The target is antibiotic biosynthesis monooxygenase from a Rhodospirillaceae bacterium.

Target sequence: MAIAVTLELKTQPGKGGELVGALKGMLGDTRARQGAQKIEMVVNQDDSDHIVVYEIWDTKEDHQAYMGWRQERGDLDALGGLVAEPPKVTYYDIADPG

Starting nanobody binder, numbered sequentially: QVQLVESGGGSVQAGGSLRLSCAASGSISSFKVVGWFRQAPGKEREGVAALWTARGLTYYADSVKGRFTVSLDNAKNTVYLQMNSLKPEDTALYYCAAAKRLPLDWTVPGYYDYWGQGTQVTVSA

Backbone model:
Amino acid sequence: MAIAVTLELKTQPGKGGELVGALKGMLGDTRARQGAQKIEMVVNQDDSDHIVVYEIWDTKEDHQAYMGWRQERGDLDALGGLVAEPPKVTYYDIADPG
Amino acid sequence: QVQLVESGGGSVQAGGSLRLSCAASGSISSFKVVGWFRQAPGKEREGVAALWTARGLTYYADSVKGRFTVSLDNAKNTVYLQMNSLKPEDTALYYCAAAKRLPLDWTVPGYYDYWGQGTQVTVSA
Repeated sequence: MAIAVTLELKTQPGKGGELVGALKGMLGDTRARQGAQKIEMVVNQDDSDHIVVYEIWDTKEDHQAYMGWRQERGDLDALGGLVAEPPKVTYYDIADPG
Repeated sequence: QVQLVESGGGSVQAGGSLRLSCAASGSISSFKVVGWFRQAPGKEREGVAALWTARGLTYYADSVKGRFTVSLDNAKNTVYLQMNSLKPEDTALYYCAAAKRLPLDWTVPGYYDYWGQGTQVTVSA
């Protein structure tokens, strides 16, 4: 049964656009990963430094394998330079798939 | 090459405090994240707190937020976990772990490259 995942990022003041640009360069590979179903990046209309990537995956294990792959490559280190607080990953059961 | 050694565990009554230390044999600042995990008997290892070494940013499990504080002393090559208002549910073997590359999900043990042997914390009612 598919799951939802959110990656919440809050950037240093004025760095939101830069983070969005960096993530755009990465999400094509994300969408190609085993188990990735839907990947959308959204920006809070009231705070351009607050970004959420909303994702649907086949399994939690598929998402964890993907994140391990990103970590092993070192792809995520540049994102760390832009955030004001630690990124937050949350896994959800889908209560109403629509 | 890096060895992580935990200390400071012990027994305490509910409401008490303990401070755990994680000493590194090499430069602890060469890691992106240092974290504390715990494992109670029959349970999976779970993330407790973590610190991003370059920025000093901290992460906490909801169950310990406001009670535990993680900190880094670069001069001593040591990460601390200050545990206040301890509860029986905090009883576990506590591990220090370190990652060379930034893991966006700090709670996953598999993302950490180095582990200590653990120090026991027991909280009696």

All structures and outcomes here are computed, with each effect judged by comparing predicted interfaces rather than by measurement.

## Variant 1: Arg101Gly

Q: Binder Arg101, in CDR3, packs against target Gln71 and Glu72 and hydrogen-bonds to both. Is Arg101Gly predicted to bind better than the starting design, worse, or the same?

A: Much worse. The model can no longer place the binder reliably. Glycine removes the side chain and loosens the backbone, probably costing the loop its hold on this helix. The starting design remains the current lead.

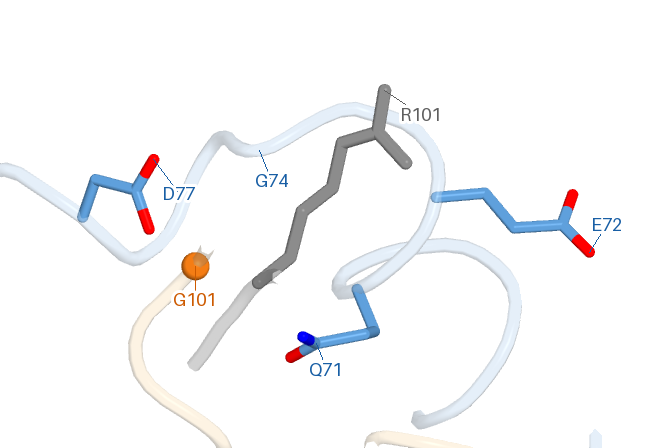
Arg101Gly near target Gln71 and Glu72, with the old side chain gray, the new one orange and target residues blue. The close-ups each come from a single predicted structure, whose polar contacts are dashed; a bond that most other predictions lack is treated as absent in the text.

## Variant 2: Arg55Lys

Q: Binder Arg55, in CDR2, hydrogen-bonds to the backbone of target Gly80 and Val83. Suppose Arg55Lys were introduced. What would happen to predicted binding?

A: It would weaken sharply, with no dependable binding mode. Lysine keeps the charge, so the likely requirement is arginine's broad guanidinium group, which can bridge neighbouring backbone carbonyls.

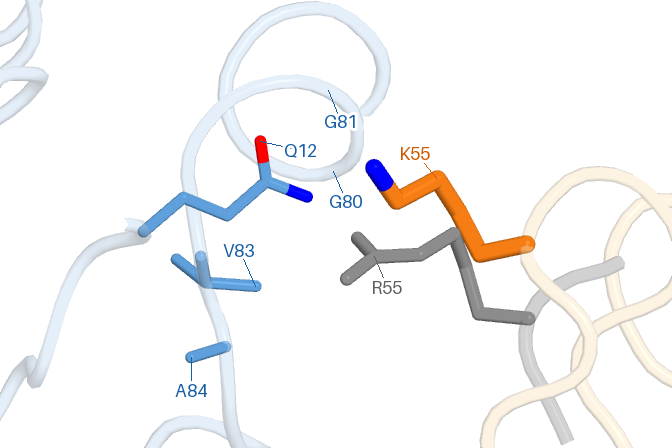
Arg55Lys near target Gly80, Gly81 and Val83.

## Variant 3: Asp105Gln

Q: Binder Asp105, in CDR3, rests against Val89 on a target strand. Would Asp105Gln lose grip in the model?

A: Yes, its predicted grip loosens greatly, and its placement becomes uncertain. The Val89 contact hardly explains this. Aspartate's short, charged side chain may help shape the loop.

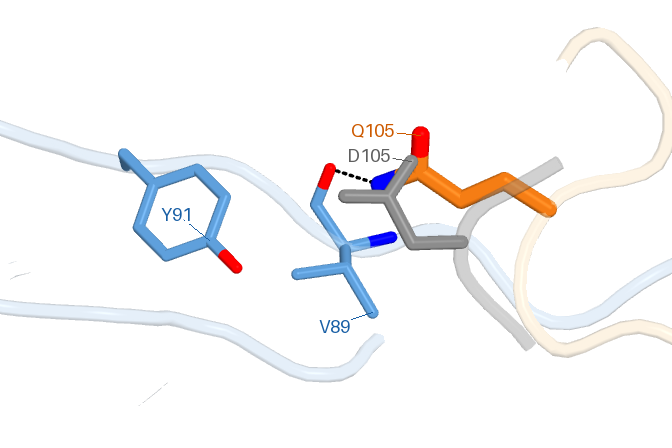
Asp105Gln near target Val89 and Tyr91.

## Variant 4: Arg55Glu, Tyr59Phe, Leu104Glu

Q: Binder Arg55 bonds to the target backbone, Tyr59 in CDR2 touches Pro86, and Leu104 in CDR3 nestles among Leu7, Met67, Leu76 and Pro87. Are Arg55Glu, Tyr59Phe and Leu104Glu together predicted to be affinity-enhancing, affinity-reducing or affinity-neutral?

A: Strongly affinity-reducing, with no reliable complex predicted. Glu55 cannot donate hydrogen bonds to carbonyls, and Glu104 would bring charge into a hydrophobic pocket. Either could be responsible, and Tyr59Phe cannot be judged separately.

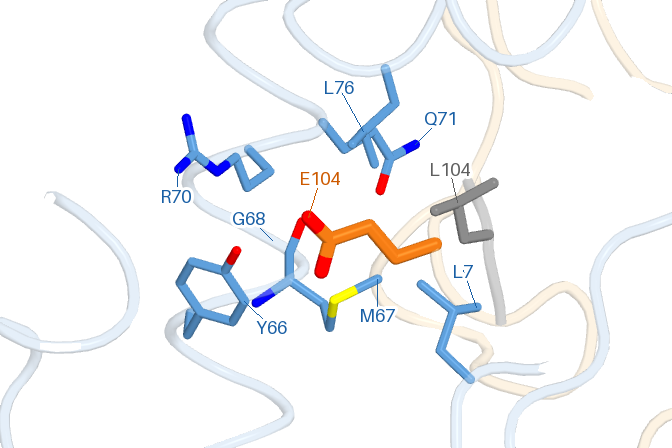
Leu104Glu, laid onto the earlier design's pose, near target Leu7, Met67 and Leu76.

## Variant 5: Arg101Tyr

Q: Binder Arg101 lies along target Gln71 and Glu72. Briefly, what does Arg101Tyr do to predicted binding?

A: It impairs it, though less than glycine does, and the pose is again uncertain. A ring may preserve some packing, but it probably cannot replace arginine's hydrogen bonding and positive charge beside Glu72.

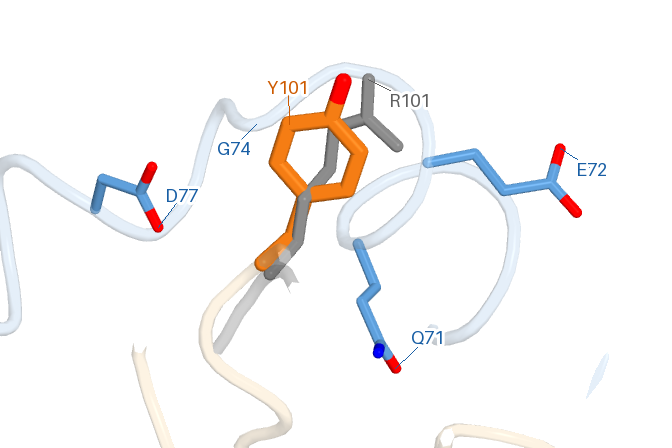
Arg101Tyr near target Gln71 and Glu72.

## Variant 6: Arg55Phe, Tyr59Val, Leu104Lys

Q: Binder Arg55 meets target Gly80 and Val83, Tyr59 meets Pro86, and Leu104 occupies the pocket by Leu7. With Arg55Phe, Tyr59Val and Leu104Lys, is predicted binding increased, decreased or unchanged?

A: Greatly decreased, and no convincing pose emerges. Phenylalanine's ring donates no hydrogen bonds, valine may fall short of Pro86, and lysine is costly to bury. Their separate contributions are unknown.

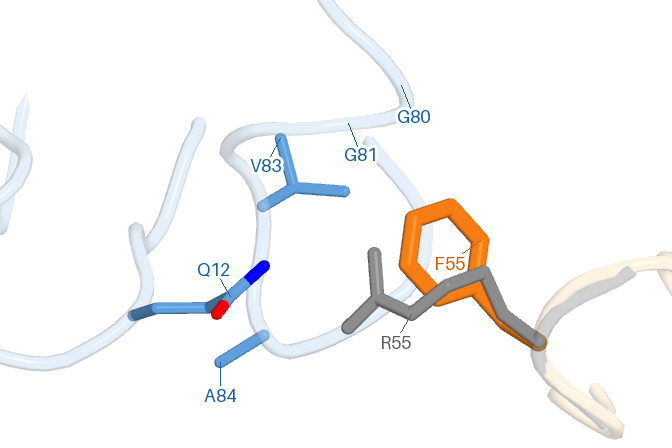
Arg55Phe, laid onto the earlier design's pose, near target Gly80 and Val83.

## Variant 7: Arg55Tyr

Q: Binder Arg55 engages the backbone at target Gly80 and Val83, where a helix ends. Is Arg55Tyr predicted to bind better than the current lead, worse, or the same?

A: Worse, although the drop is smaller than with lysine. The binder's position is unresolved. Tyrosine's hydroxyl can donate a hydrogen bond but seems unable to reproduce arginine's bridge.

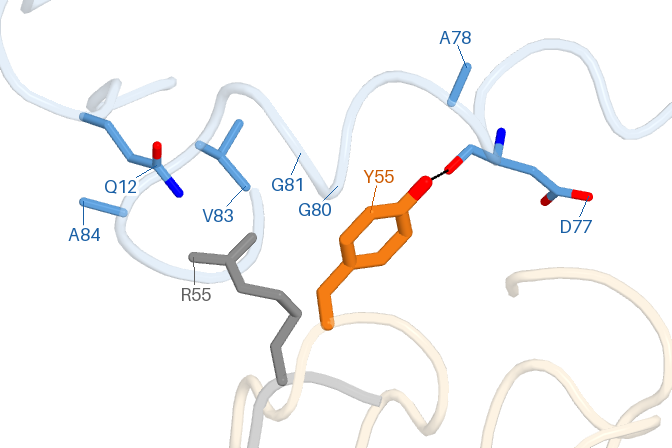
Arg55Tyr near target Gly80, Gly81 and Val83.

## Variant 8: Leu104Trp

Q: Binder Leu104 touches target Leu7, Met67, Leu76 and Pro87. Suppose Leu104Trp were introduced. How would predicted binding respond?

A: It would improve greatly. Trp104 keeps Leu7, Met67 and Leu76, gives up Pro87, and reaches Met26, Arg70, Gln71 and Asp75, while its backbone hydrogen-bonds to Gln71. Binder Leu102 also settles against target Leu76. The large ring probably fills space that leucine leaves empty. This variant becomes the current lead.

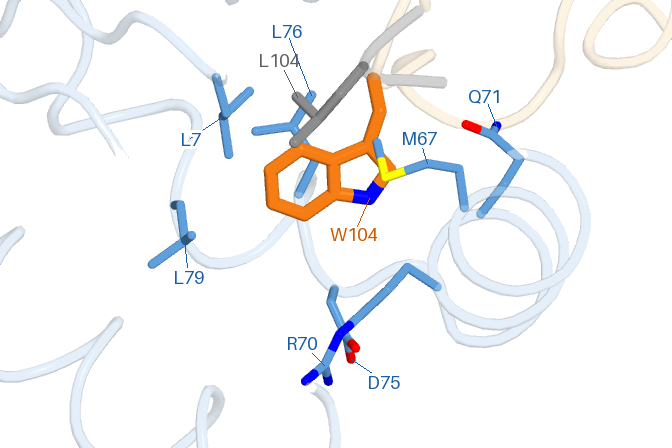
Leu104Trp among target Leu7, Met67, Arg70, Gln71, Asp75 and Leu76.

## Variant 9: Gly110Glu

Q: Binder Gly110, in CDR3, makes no lasting contact with the target. Would Gly110Glu lose grip in the model?

A: No, its predicted grip tightens. Glu110 has no stable target partner either, so contacts do not explain the gain, though replacing glycine might steady the loop. The current lead now carries Trp104 and Glu110.

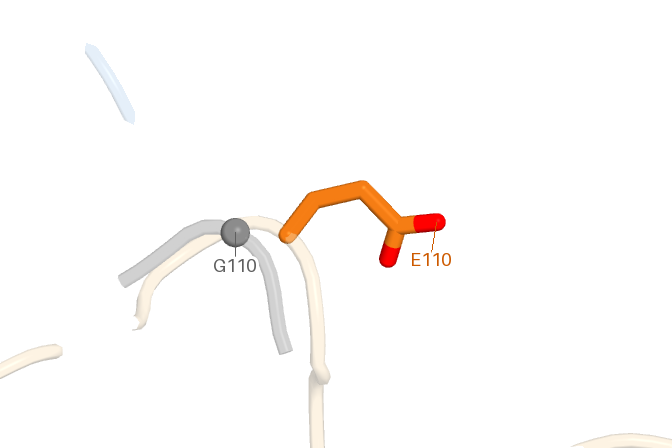
Gly110Glu, with no target residue close enough to be drawn.

## Variant 10: Trp106Val, Pro109Glu, Glu110Lys

Q: Binder Trp106, Pro109 and Glu110, all in CDR3, lack consistent target contacts. How would you categorise the predicted effect of Trp106Val, Pro109Glu and Glu110Lys together on affinity?

A: Strongly affinity-enhancing. Lys110 packs against target Gln64 and hydrogen-bonds to it, while Val106 and Glu109 make no persistent contact. Binder Arg55 gains target Gly81, and Trp104 loses a contact with Leu79. The Gln64 bond may help, but so might a reshaped loop, and no replacement can be credited alone. All three enter the current lead.

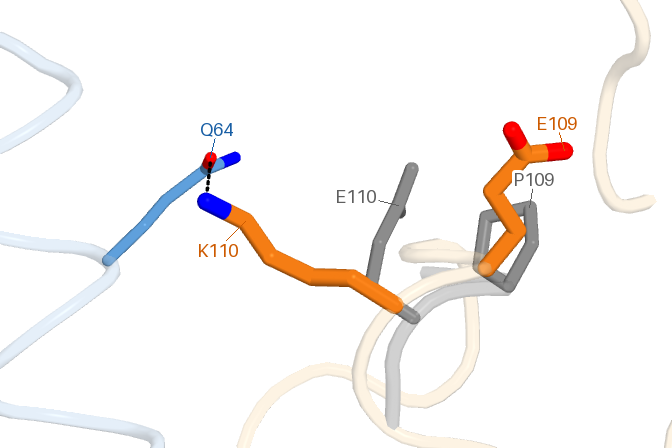
Glu110Lys and Pro109Glu, with target Gln64.

## Variant 11: Trp104Arg

Q: Binder Trp104 sits among target Leu7, Met26, Met67, Arg70, Asp75 and Leu76. In brief, what does Trp104Arg mean for predicted binding?

A: It impairs it severely, leaving no trustworthy pose. Despite nearby Asp75, the largely hydrophobic pocket probably disfavours charge, consistent with the variants containing Glu104 and Lys104.

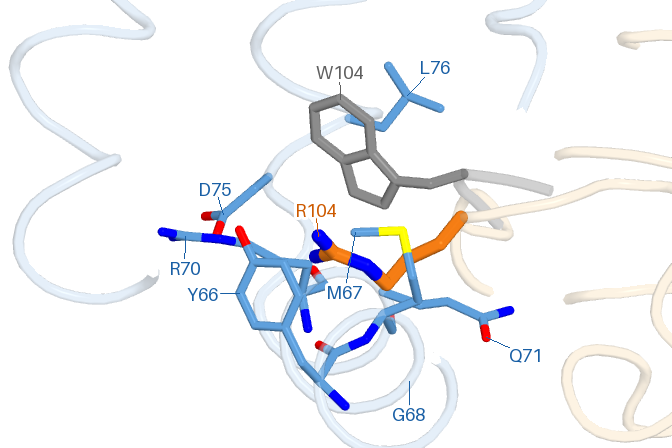
Trp104Arg, laid onto the earlier design's pose, near target Met67, Arg70, Asp75 and Leu76.

## Variant 12: Arg55Thr, Leu102Trp, Lys110Asn

Q: Binder Arg55 holds target Gly80, Gly81 and Val83, Leu102 in CDR3 touches Leu76 and Asp77, and Lys110 bonds to Gln64. Do Arg55Thr, Leu102Trp and Lys110Asn leave predicted binding increased, decreased or unchanged?

A: Markedly decreased. The shorter Thr55 and Asn110 both lose hold of the target. Trp102 extends to Gly80 and Val83, while binder Trp52 in CDR2 loses those residues and Leu76. The new ring may crowd out Trp52, although the lost hydrogen bonds could matter as much.

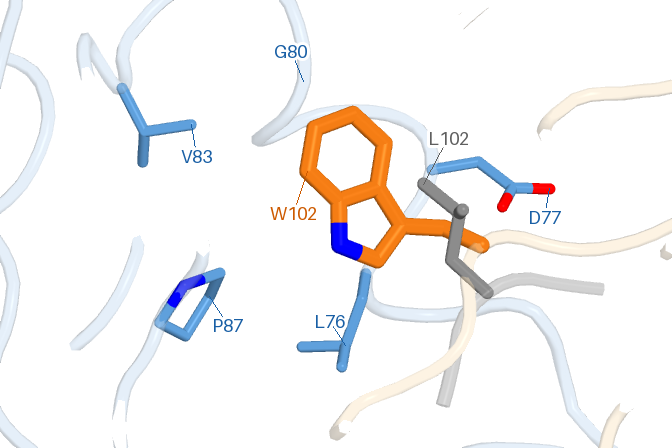
Leu102Trp near target Leu76, Asp77, Gly80 and Val83.

## Variant 13: Pro103Gln, Asp105Glu, Tyr111Phe

Q: In binder CDR3, Pro103 grazes target Gln71 and Leu76, and Asp105 touches Val89. Tyr111 covers Met67 and Gly68 and hydrogen-bonds to Gln64 and Gln71. Is the Pro103Gln, Asp105Glu, Tyr111Phe variant predicted to bind better than the current lead, worse, or the same?

A: Worse, despite new interactions. Gln103 hydrogen-bonds to target Met67 and Gln71, Glu105 to Tyr91, and binder Lys32 forms a salt bridge with Asp77. However, Phe111 lacks the hydroxyl that bonds to Gln64's backbone. Binder Leu102 loses its backbone bond to Asp77, Trp52 loses Leu76, and Trp104 shifts from Met26 toward Leu9. These rearrangements may outweigh the gains, with no single replacement clearly to blame.

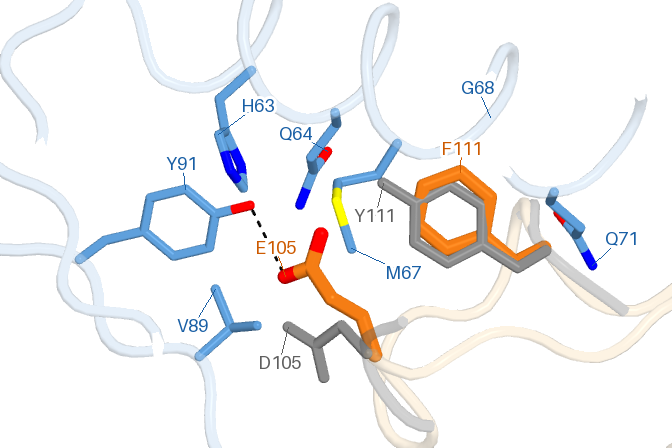
Tyr111Phe and Asp105Glu near target Gln64, Met67, Val89 and Tyr91.

## Variant 14: Asp105Tyr

Q: Binder Asp105 touches target Val89. Suppose Asp105Tyr were introduced. What would become of predicted binding?

A: It would weaken greatly. Tyr105 keeps Val89 and adds Tyr91, while binder Arg55 gains packing against Gly80 and Trp104 against Leu79. These contacts do not explain the decline. As with glutamine, losing aspartate may disturb the loop.

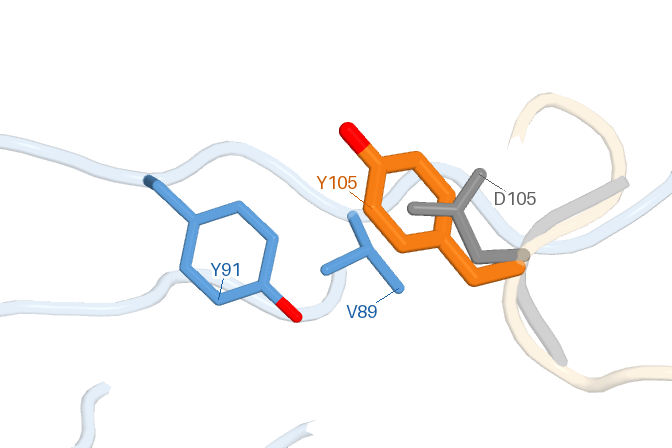
Asp105Tyr near target Val89 and Tyr91.

## Variant 15: Tyr111Asp

Q: Binder Tyr111 lies over target Met67 and Gly68 and bonds to Gln64's backbone, while its own backbone bonds to Gln71. Would Tyr111Asp lose grip in the model?

A: Yes, its predicted grip loosens. Asp111 retains the Gln71 bond and packs there, but loses Gln64, Met67 and Gly68. Binder Lys110 switches its hydrogen bond to Gln64's backbone. Aspartate is probably too small to cover this helix face.

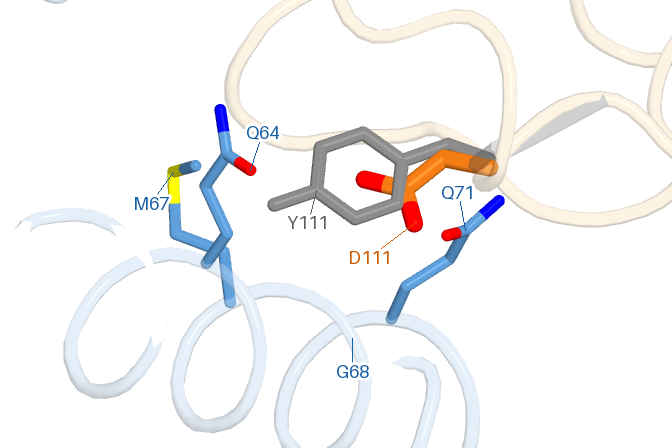
Tyr111Asp near target Gln64, Met67, Gly68 and Gln71.

## Variant 16: Leu57Phe, Leu102Tyr, Asp105Asn

Q: Binder Leu57, in CDR2, lies along target Ala84, Glu85 and Pro86. Leu102 touches Leu76 and Asp77, and Asp105 touches Val89. Are Leu57Phe, Leu102Tyr and Asp105Asn together expected to enhance affinity, reduce it or be neutral?

A: They are predicted to reduce it greatly. Phe57 adds target Val83, Tyr102 adds Gly80, and Asn105 keeps Val89. Binder Trp104 gains Leu79, but Trp52 loses Leu76 and Pro87, and Arg55 loses Gly81. Crowding around Trp52 and the loss of Asp105's charge are both plausible causes.

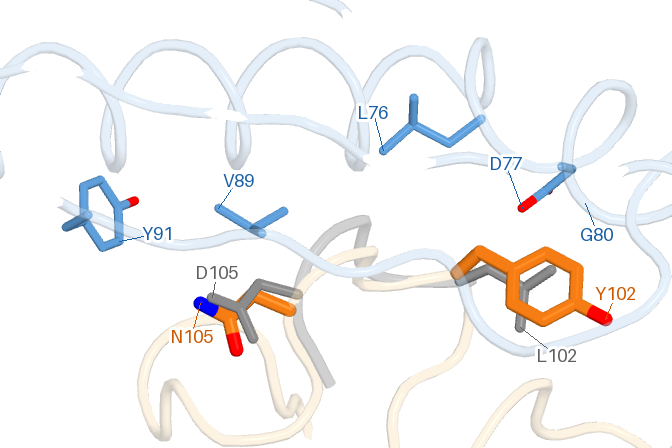
Leu102Tyr and Asp105Asn near target Leu76, Asp77, Gly80 and Val89.

## What the predictions favor

The best design is variant 10, carrying Leu104Trp, Trp106Val, Pro109Glu and Gly110Lys. It has a confidently modelled interface and is predicted to bind far better than the start.

Final sequence: QVQLVESGGGSVQAGGSLRLSCAASGSISSFKVVGWFRQAPGKEREGVAALWTARGLTYYADSVKGRFTVSLDNAKNTVYLQMNSLKPEDTALYYCAAAKRLPWDVTVEKYYDYWGQGTQVTVSA

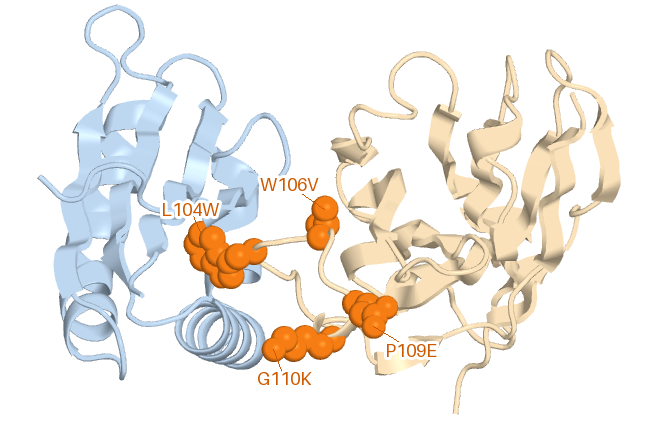
The final complex, with the target pale blue, the binder pale orange and side chains that differ from the start as orange spheres.

The predictions favor a large hydrophobic ring at binder position 104, filling the target pocket lined by Leu7, Met26, Met67 and Leu76. They favor arginine at 55 for the backbone of target Gly80 and Val83, and at 101 for Gln71 and Glu72, with which it forms a salt bridge in the final model. Binder Tyr111 supplies a ring over target Met67 and Gly68 and a hydroxyl for Gln64. Lys110 also reaches Gln64, though its individual value is untested.

Aspartate is preferred at binder position 105, for reasons the contacts leave open. Leucines at 57 and 102 appear to leave room for Trp52 against the target surface from Leu76 to Pro87, although larger rings there appear only alongside other replacements.

The predictions argue against charge at 104, replacing either arginine, shrinking Tyr111, and adding contacts at the expense of those already holding the interface.